User: The target is a TerB family tellurite resistance protein from Cytophagales.

Target sequence: MKFENRDIFEQIGTLFYAIAAEQHVKPLEVAELKMLISRDWLPRNLDQTKSFVSDETHFILTTLDTLQAAETPARAAFNQFVGFYKLHPEVFTSDLTQRILDTARDITRIFRADNPLDNANLVALKALFSPENVNS

Starting antibody Fv: VH: QVQLQQWGAGLLKPSETLSLTCGVYGEFDDGYFWSWVRQPPGKRLEWIGEIFYSGQALYHPSLKSRVTISLDMSKNQFSLNLTSVTAADTAVYFCARTDDWPLGGSEPWGQGTLVTVSS VL: DIQMTQSPSFVSASVGDRVTITCRASQGVSKLLAWYQQKPGKAPKLVIYAASSLQSGVPSRFSGSGSGTEFTLTISSLQPEDFATYYCQHNYLVSSFGQGTKLEIK

In silico complex, binder last:
């Protein structure tokens, strides 16, 4: 059974929230995170207003607001994404997983003081997105 | 500190339904997976499946058609139902808390329940 | 399914010995591997997670290494309480365990 784009991109937003929330000693700055995601996930060939947001990006951004309002712990959000991935690994193409990793790396760099190469969340994501991942 | 205690019937006839419950004592956190694992006598541990707070569950493919894991948030309990049991389902059954962040494992575990299916 | 194979299946050793147990996956599992200790009649106890991270409360004589398809658990100087059966487990999507390595007193 296929999932709708909304389901997939809400889970991606859940993951990005988890990575950002883990980086802060103080409350999460969702506005700053939204700006980063809008930049990374906005279609590049638009010649209209800079504020146009795709449906996919909208699902990510709306999810951030929901999780912030609920004060969801970073660990719970991360495990929610992992659970979805484990149930539906086939919906995460190699292009999509690379985009996710690139944004996760950017979030880690902006919101974390330590070396992003040693970040446990990035190590875990790379492990999940391994080329040896078996799709059925 | 979290502790797991499990209970349920330990002697079944073929074709009956195995039903076990695991109680979570101490801090109950909806950020974890709740798992069932079994160990046939003298054999390796066998992962059965896990359930997350959302009600999503993942099962081992060999058991998926017969297994249901359920979560009761009002009682801080989760359960295992395995239908149509045979002698091959004789094992010690364990519940466990599982954390995938950042690449965790399962801890703590319940005390184990021996389930015997008569031949 | 990813098959997990441990070697050796059985180790006879003395207190103070260094023991190395290996675990091989039929497909790569990156660092999604845990090690458990199990004593007779007891539930497993987590020793190592993420291939090489020591679980809280576990003595530093335990160490793990590896990535991909080959992993090791090392006990640098055996103590009486270390005699048990050891299992590896991968957590790559659907999980599975190795067949176990029984570590007995010589």
């Amino acid at each position: 059974m296929k999932f709708e784009n909304r389901d997939i991109f809400e889970q991606i937003g859940t993951l990005f929230y988890a990575i950002a929330a883990e980086q802060h000693v103080k409350p999460l700055e969702v506005a700053e995170l939204k700006m980063l995601i809008s930049r990374d996930w906005l279609p590049r060939n638009l010649d209209q207003t800079k504020s146009f947001v795709s449906d996919e990006t909208h699902f990510i951004l709306t999810t951030l607001d929901t999780l912030q309002a609920a004060e969801t712990p970073a660990r719970a959000a991360f495990n929610q994404f992992v659970g979805f991935y484990k149930l539906h690994p086939e919906v995460f193409t190699s292009d999509l997983t690379q985009r996710i990793l690139d944004t996760a790396r950017d979030i880690t760099r902006i919101f974390r003081a330590d070396n992003p190469l040693d970040n446990a969340n990035l190590v875990a994501l790379k492990a999940l997105f391994s080329p040896e991942n078996v799709n059925s | 500190q979290v502790q797991l205690q499990q209970w349920g019937a330990g002697l079944l006839k073929p074709s009956e339904t195995l039903s076990l419950t695991c109680g979570v004592y101490g801090e109950f956190d909806d950020g974890y997976f709740w798992s069932w694992v079994r160990q046939p006598p003298g054999k390796r541990l066998e992962w059965i499946g896990e359930i997350f707070y959302s009600g999503q569950a993942l099962y081992h493919p060999s058991l998926k058609s017969r297994v249901t894991i359920s979560l009761d948030m009002s009682k801080n309990q989760f359960s295992l139902n395995l239908t149509s049991v045979t002698a091959a389902d004789t094992a010690v059954y364990f519940c466990a808390r599982t954390d995938d962040w950042p690449l965790g494992g399962s801890e703590p575990w319940g005390q184990g329940t021996l389930v015997t299916v008569s031949s | 399914d990813i098959q997990m194979t441990q070697s050796p299946s059985f180790v006879s050793a003395s207190v103070g010995d260094r023991v190395t147990i290996t675990c091989r996956a039929s497909q790569g599992v990156s660092k999604l591997l845990a090690w458990y200790q199990q004593k007779p009649g007891k539930a497993p106890k987590l020793v190592i997670y993420a291939a090489s991270s020591l679980q809280s409360g576990v003595p530093s004589r335990f160490s793990g290494s590896g990535s991909g398809t080959e992993f090791t658990l090392t006990i640098s100087s055996l103590q009486p309480e270390d005699f048990a059966t050891y299992y590896c487990q991968h957590n790559y999507l659907v999980s599975s365990f190795g067949q176990g390595t029984k570590l007995e007193i010589k």

Expert: Every structure and binding outcome here is computed rather than measured.

User: Numbering each chain sequentially, with H: for heavy, L: for light and no prefix for the target, what about asparagine in place of H:Tyr32, leucine in place of H:Phe33 and glycine in place of L:Tyr92?

Expert: H:Tyr32 rests on Arg75, H:Phe33 on Asn79 and Gly83, and L:Tyr92 hydrogen-bonds to Asn133 and the Leu128 backbone. Computed binding drops sharply, with no reliable pose. Losing three aromatic rings together probably removes too much packing.

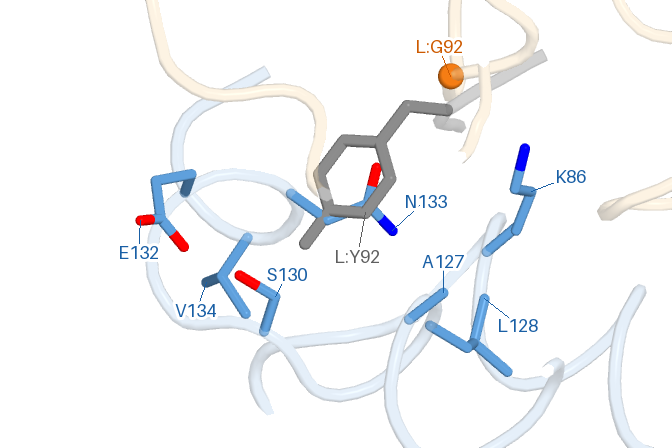
Glycine in place of L:Tyr92 near Leu128 and Asn133, with the old side chain gray, the new residue orange and the target blue. Dashes in these pictures mark polar contacts in a single prediction; the discussion ignores those that don't recur across predictions.

User: What about leucine in place of L:Ser30, tryptophan in place of L:Asn91 and glutamate in place of L:Leu93?

Expert: L:Ser30 touches Ala127, L:Asn91 grazes Lys86, and L:Leu93 lies against Tyr85 and Lys86. This mutant scores far below the start and cannot be placed confidently. Crowding or a charge replacing hydrophobic packing could be responsible.

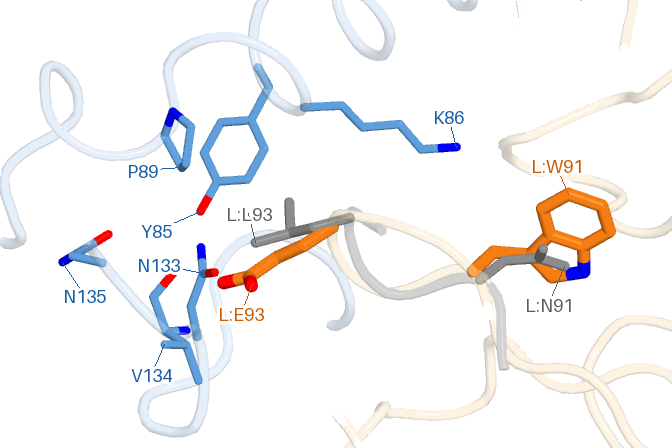
Glutamate in place of L:Leu93 and tryptophan in place of L:Asn91, overlaid on the earlier pose near Tyr85 and Lys86.

User: And arginine in place of both H:Asp99 and L:Ser30?

Expert: The aspartate hydrogen-bonds to Asn79, and the serine meets Ala127. The pair is computed to be strongly unfavorable, leaving the pose uncertain. Added positive charge may suit a surface bearing Arg75 and Lys86 poorly.

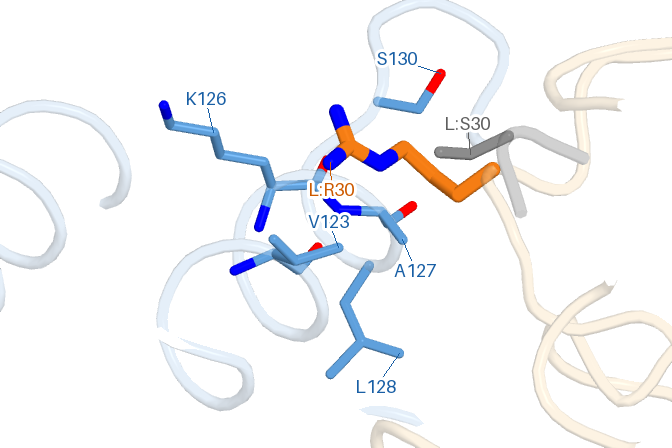
Arginine in place of L:Ser30, overlaid on the earlier pose near Lys126 and Ala127.

User: Tyrosine in place of L:Ser30, alone?

Expert: The serine sits against Ala127. With tyrosine, the modelled interaction gets much weaker and no dependable pose emerges. The site probably lacks room for a ring.

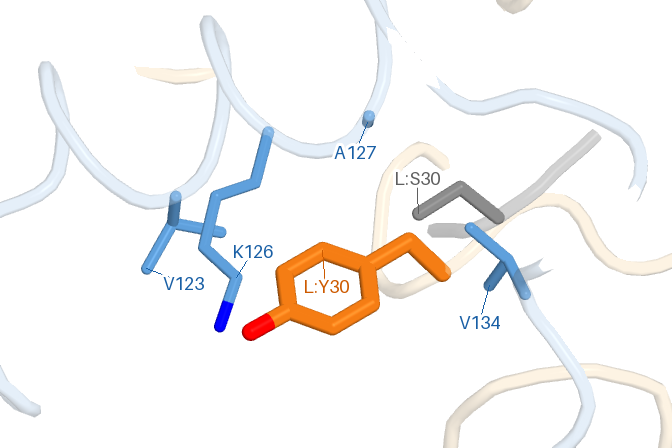
Tyrosine in place of L:Ser30 near Val123 and Ala127.

User: How about serine in place of H:Gly31, alanine in place of H:Phe52 and glycine in place of L:Leu32?

Expert: The H:Gly31 backbone hydrogen-bonds to Arg75 and Asn79, H:Phe52 covers Asn79 and Gln80, and L:Leu32 touches Ala127. Computed binding goes far down, without a credible pose. Two side chains shrink with no polar group to compensate, though neither can be singled out.

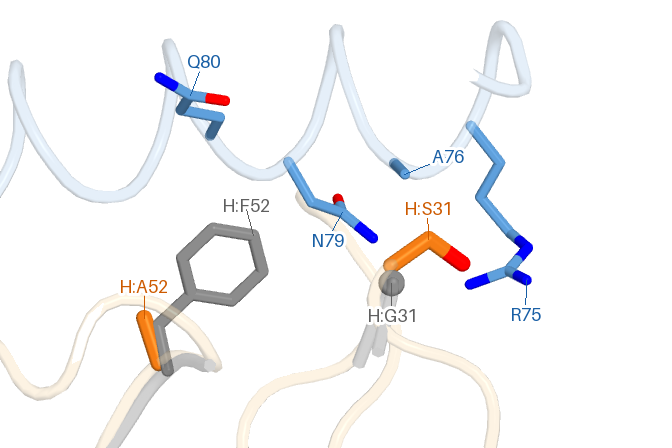
Serine in place of H:Gly31 and alanine in place of H:Phe52, overlaid on the earlier pose near Arg75, Asn79 and Gln80.

User: Leucine in place of H:Phe52, aspartate in place of L:Ser30 and valine in place of L:Leu93?

Expert: The originals contact Asn79 and Gln80, Ala127, and Tyr85 and Lys86, respectively. The mutant scores well below the start. Its placement is too uncertain to show why.

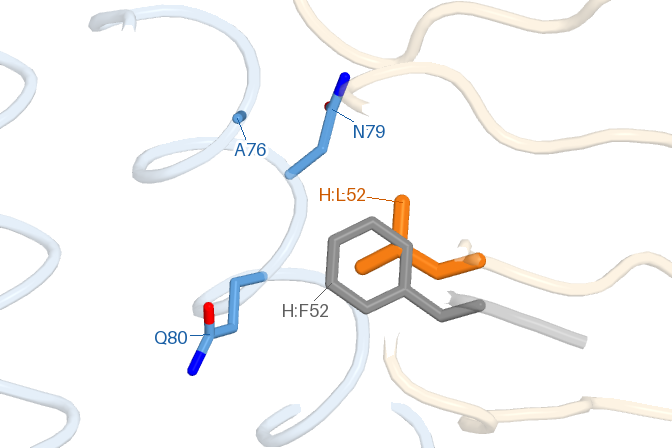
Leucine in place of H:Phe52 near Asn79 and Gln80.

User: What does glycine in place of H:Asp100 do?

Expert: This CDR-H3 aspartate forms a salt bridge with Lys86, touches Val82 and bonds to Asn79 through its backbone. The mutation is computed to be favorable, making this the current lead. The backbone bond survives, and H:Phe33 now reaches Val82. Glycine may let the loop settle better while sparing a charge beside hydrophobic Val82.

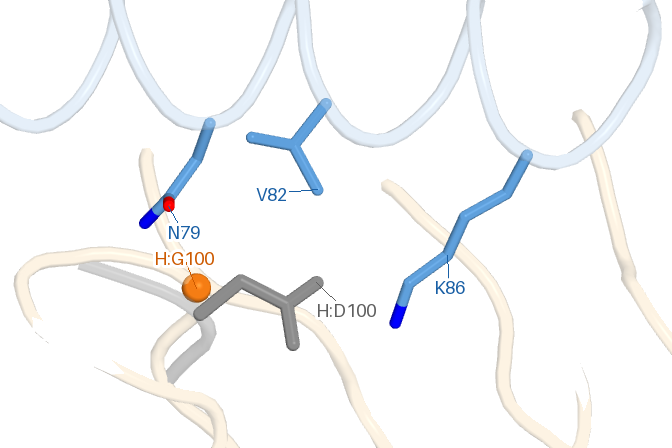
Glycine in place of H:Asp100 near Asn79, Val82 and Lys86.

User: And glutamine in place of H:Glu107?

Expert: The glutamate has no lasting target contact. Computed binding is essentially unchanged, so the current lead stays. Glutamine makes no steady contact either, suggesting this charge matters little.

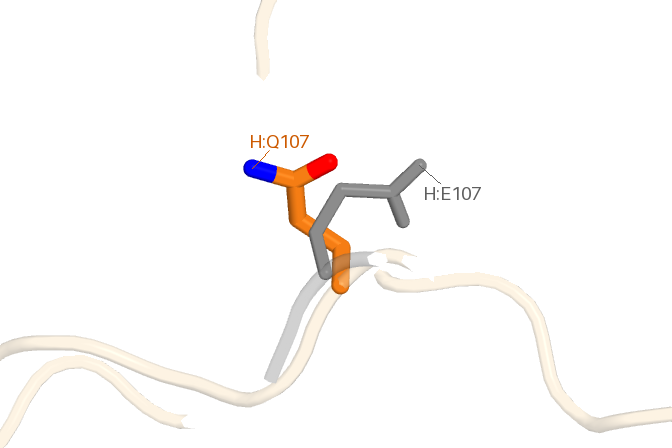
Glutamine in place of H:Glu107, with no target residue close enough to draw.

User: What about asparagine in place of H:Phe52 and valine in place of L:Tyr92?

Expert: In the current lead, the phenylalanine lies on Asn79 and Gln80, the tyrosine on Leu128 and Pro131. The modelled interaction gets much stronger, and both mutations carry forward. H:Asn52 hydrogen-bonds to the side chain and backbone of Asn79, while L:Val92 keeps only Pro131. An amide offers bonds that phenylalanine, alanine and leucine cannot, a plausible but unisolated source of the gain.

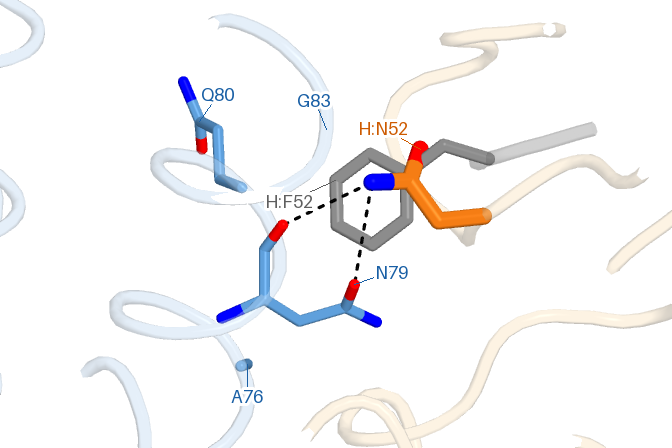
Asparagine in place of H:Phe52 near Asn79 and Gln80.

User: Histidine in place of H:Phe33, tyrosine in place of H:Trp101 and phenylalanine in place of L:Ser30?

Expert: H:Phe33 now covers Val82 and Gly83, H:Trp101 meets Ala120 and Ala124, and L:Ser30 pairs backbones with Pro131. The combination is computed to be very unfavorable, with no trustworthy pose. A ring at L:30 is suspect, given the tyrosine result.

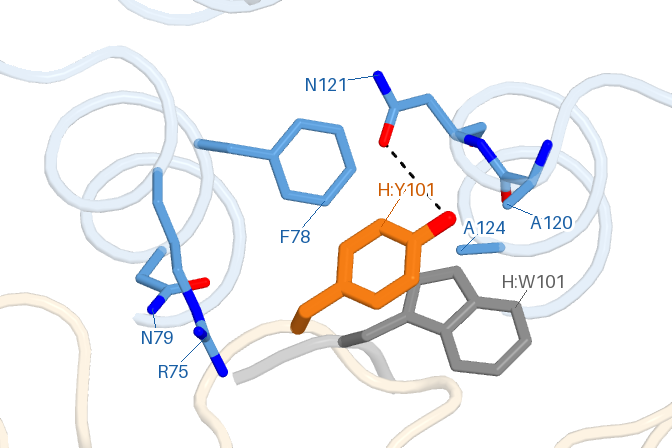
Tyrosine in place of H:Trp101 near Ala120 and Ala124.

User: How do lysine in place of H:Tyr53 and glutamate in place of H:Gln56 fare?

Expert: H:Tyr53 hydrogen-bonds to Ala76 and Gln80. H:Gln56 bonds to the Gln80 backbone and touches Gly83, Phe84 and Leu87. Computed binding falls steeply, and the pose becomes unreliable. This uncharged patch probably prefers neutral partners, and glutamate cannot donate a hydrogen bond to a backbone carbonyl.

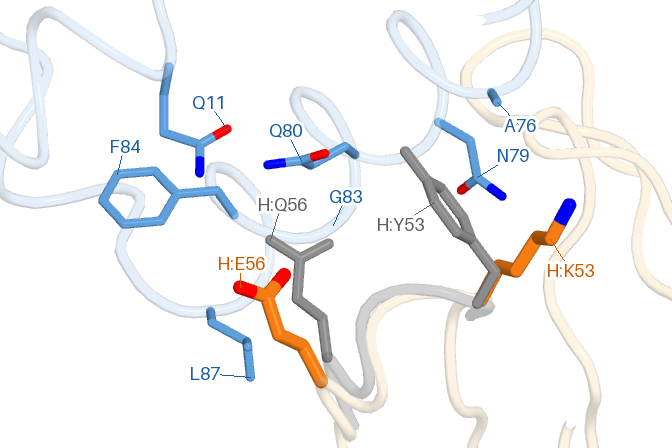
Lysine in place of H:Tyr53 and glutamate in place of H:Gln56, overlaid on the earlier pose near Ala76, Gln80 and Leu87.

User: Asparagine in place of H:Phe33, phenylalanine in place of L:Val29 and tryptophan in place of L:Leu93?

Expert: H:Phe33 contacts Val82 and Gly83, L:Val29 brushes Pro131, and L:Leu93 lies along Tyr85, Lys86 and Pro89. The mutant scores far below the current lead. L:Trp93 keeps those partners and H:Asn33 bonds to Asn79, but L:Phe29 finds no steady contact. The pose shifts, and H:Asn52 and H:Tyr53 each lose a hydrogen bond, which may explain the drop.

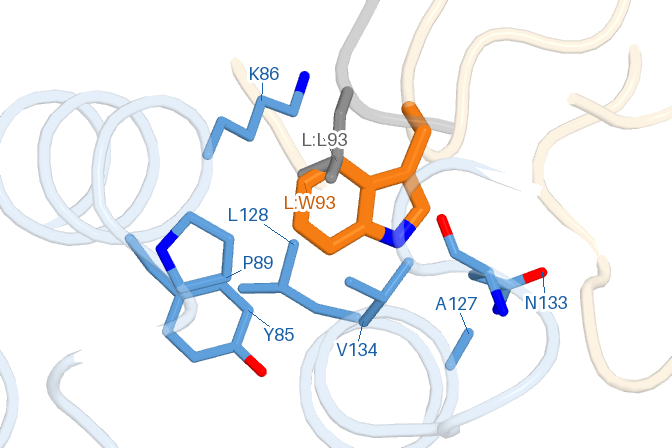
Tryptophan in place of L:Leu93 near Tyr85, Lys86 and Pro89.

User: And valine in place of L:Ser30?

Expert: The serine nestles against Pro131, with a hydrogen bond between their backbones. The modelled interaction gets weaker. Valine instead meets Val123 and Ala127, and L:Val92 also loses Pro131. Even modest extra bulk seems to disturb the fit against this target loop.

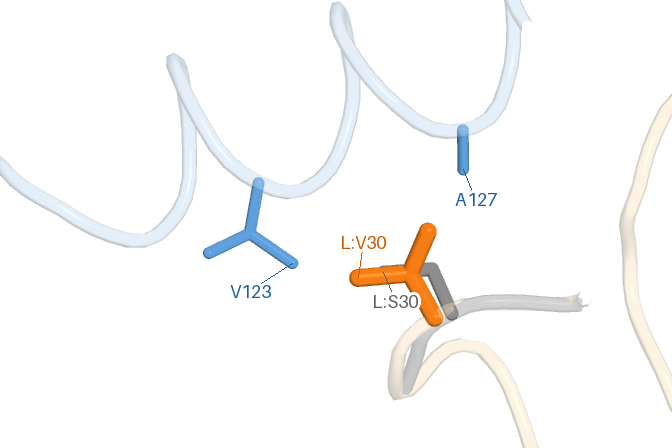
Valine in place of L:Ser30 near Val123 and Ala127, with the old binder overlaid on the new pose.

User: What about arginine in place of H:Trp101, leucine in place of L:Asn91 and tyrosine in place of L:Val92?

Expert: The tryptophan rests on Ala120 and Ala124, the asparagine skims Lys86, and the valine touches Pro131. Computed binding goes up, and all three enter the current lead. H:Arg101 forms a salt bridge with Glu22, bonds to Asn121 and lies against Phe78 and Ala124, despite the nearby positive Arg75. The restored L:Tyr92 regains Leu128, while L:Leu91 hardly engages. Both the salt bridge and the ring may contribute.

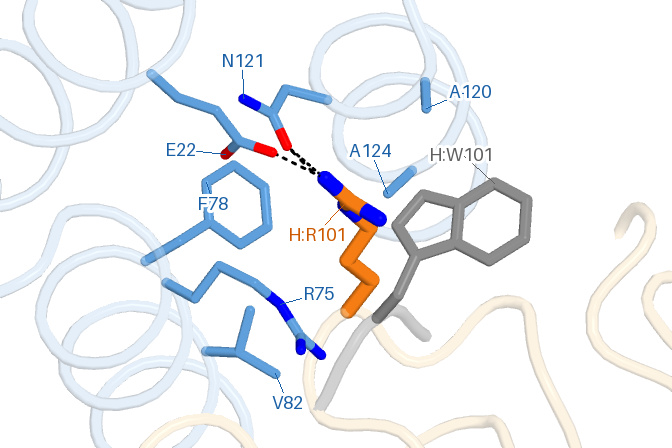
Arginine in place of H:Trp101 near Glu22, Arg75, Phe78 and Asn121.

User: Alanine in place of H:Gly31, threonine in place of L:Ser30 and proline in place of L:Leu93?

Expert: H:Gly31 lightly touches Arg75, Ala76 and Asn79, L:Ser30 bonds to the Ala127 and Pro131 backbones, and L:Leu93 covers Tyr85, Lys86 and Pro89. The set is computed to be highly unfavorable, with no convincing pose. Threonine branches like valine, and the other mutations restrict the backbone, so any could be responsible.

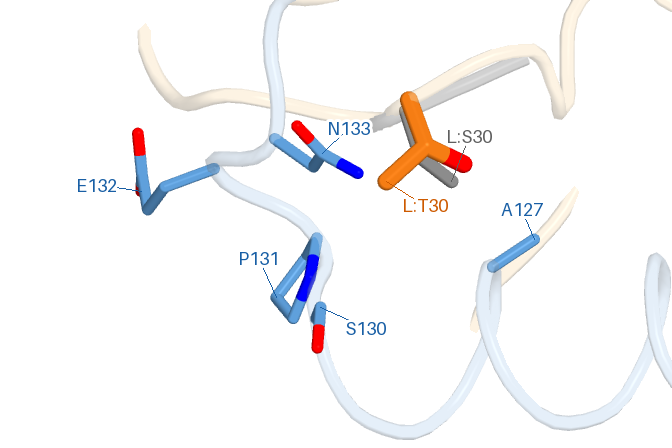
Threonine in place of L:Ser30, overlaid on the earlier pose near Ala127 and Pro131.

User: Tryptophan in place of H:Asp99?

Expert: By now the aspartate makes no steady target contact. The mutant scores below the current lead. Tryptophan makes none either, but H:Gly100 loses Asn79, H:Arg101 loses Ala124 and H:Pro102 loses Leu128. Despite some new contacts elsewhere, the bulk probably distorts CDR-H3.

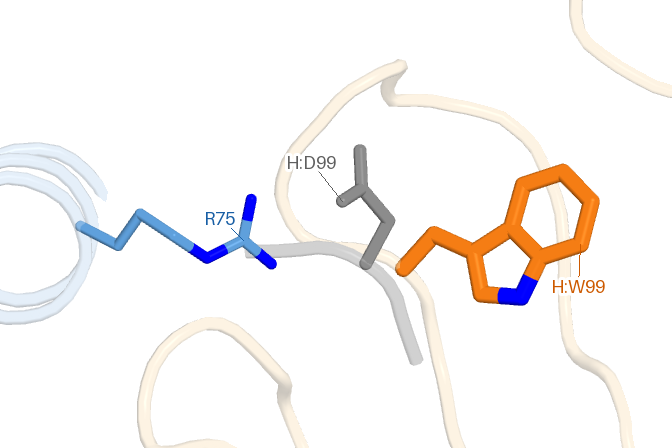
Tryptophan in place of H:Asp99 near Arg75.

User: Which design is best overall, and what does this target want?

Expert: The current lead, carrying H:Asn52, H:Gly100, H:Arg101 and L:Leu91, scores far above the start and has a confident predicted interface.

Its sequence: VH: QVQLQQWGAGLLKPSETLSLTCGVYGEFDDGYFWSWVRQPPGKRLEWIGEINYSGQALYHPSLKSRVTISLDMSKNQFSLNLTSVTAADTAVYFCARTDGRPLGGSEPWGQGTLVTVSS VL: DIQMTQSPSFVSASVGDRVTITCRASQGVSKLLAWYQQKPGKAPKLVIYAASSLQSGVPSRFSGSGSGTEFTLTISSLQPEDFATYYCQHLYLVSSFGQGTKLEIK

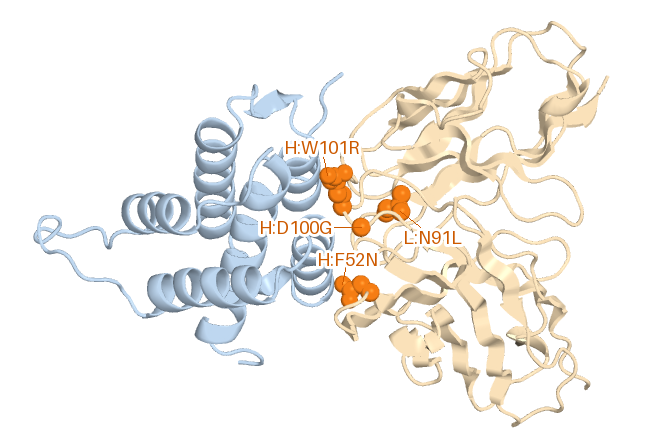
The final complex, with the target pale blue, the binder pale orange and side chains that differ from the start as orange spheres.

The predictions favor neutral hydrogen bonding around Asn79 and Gln80, from H:Asn52, H:Ser54, H:Gln56 and the H:Gly100 backbone. Charges work where they find partners: H:Asp29 with Arg75, H:Glu50 with Lys86 and H:Arg101 with Glu22. Hydrophobic packing comes from H:Phe33 over Val82 and Gly83, H:Leu103 on Val123 and Ala124, L:Tyr92 on Leu128 and Pro131, and L:Leu93 along Tyr85, Lys86 and Pro89.

They also favor a small serine at L:30, and disfavor bulk at H:99 and the paired charges at H:53 and H:56. Replacements of H:Gly31, H:Phe33 and L:Leu93 look risky too, though those appear only in combinations.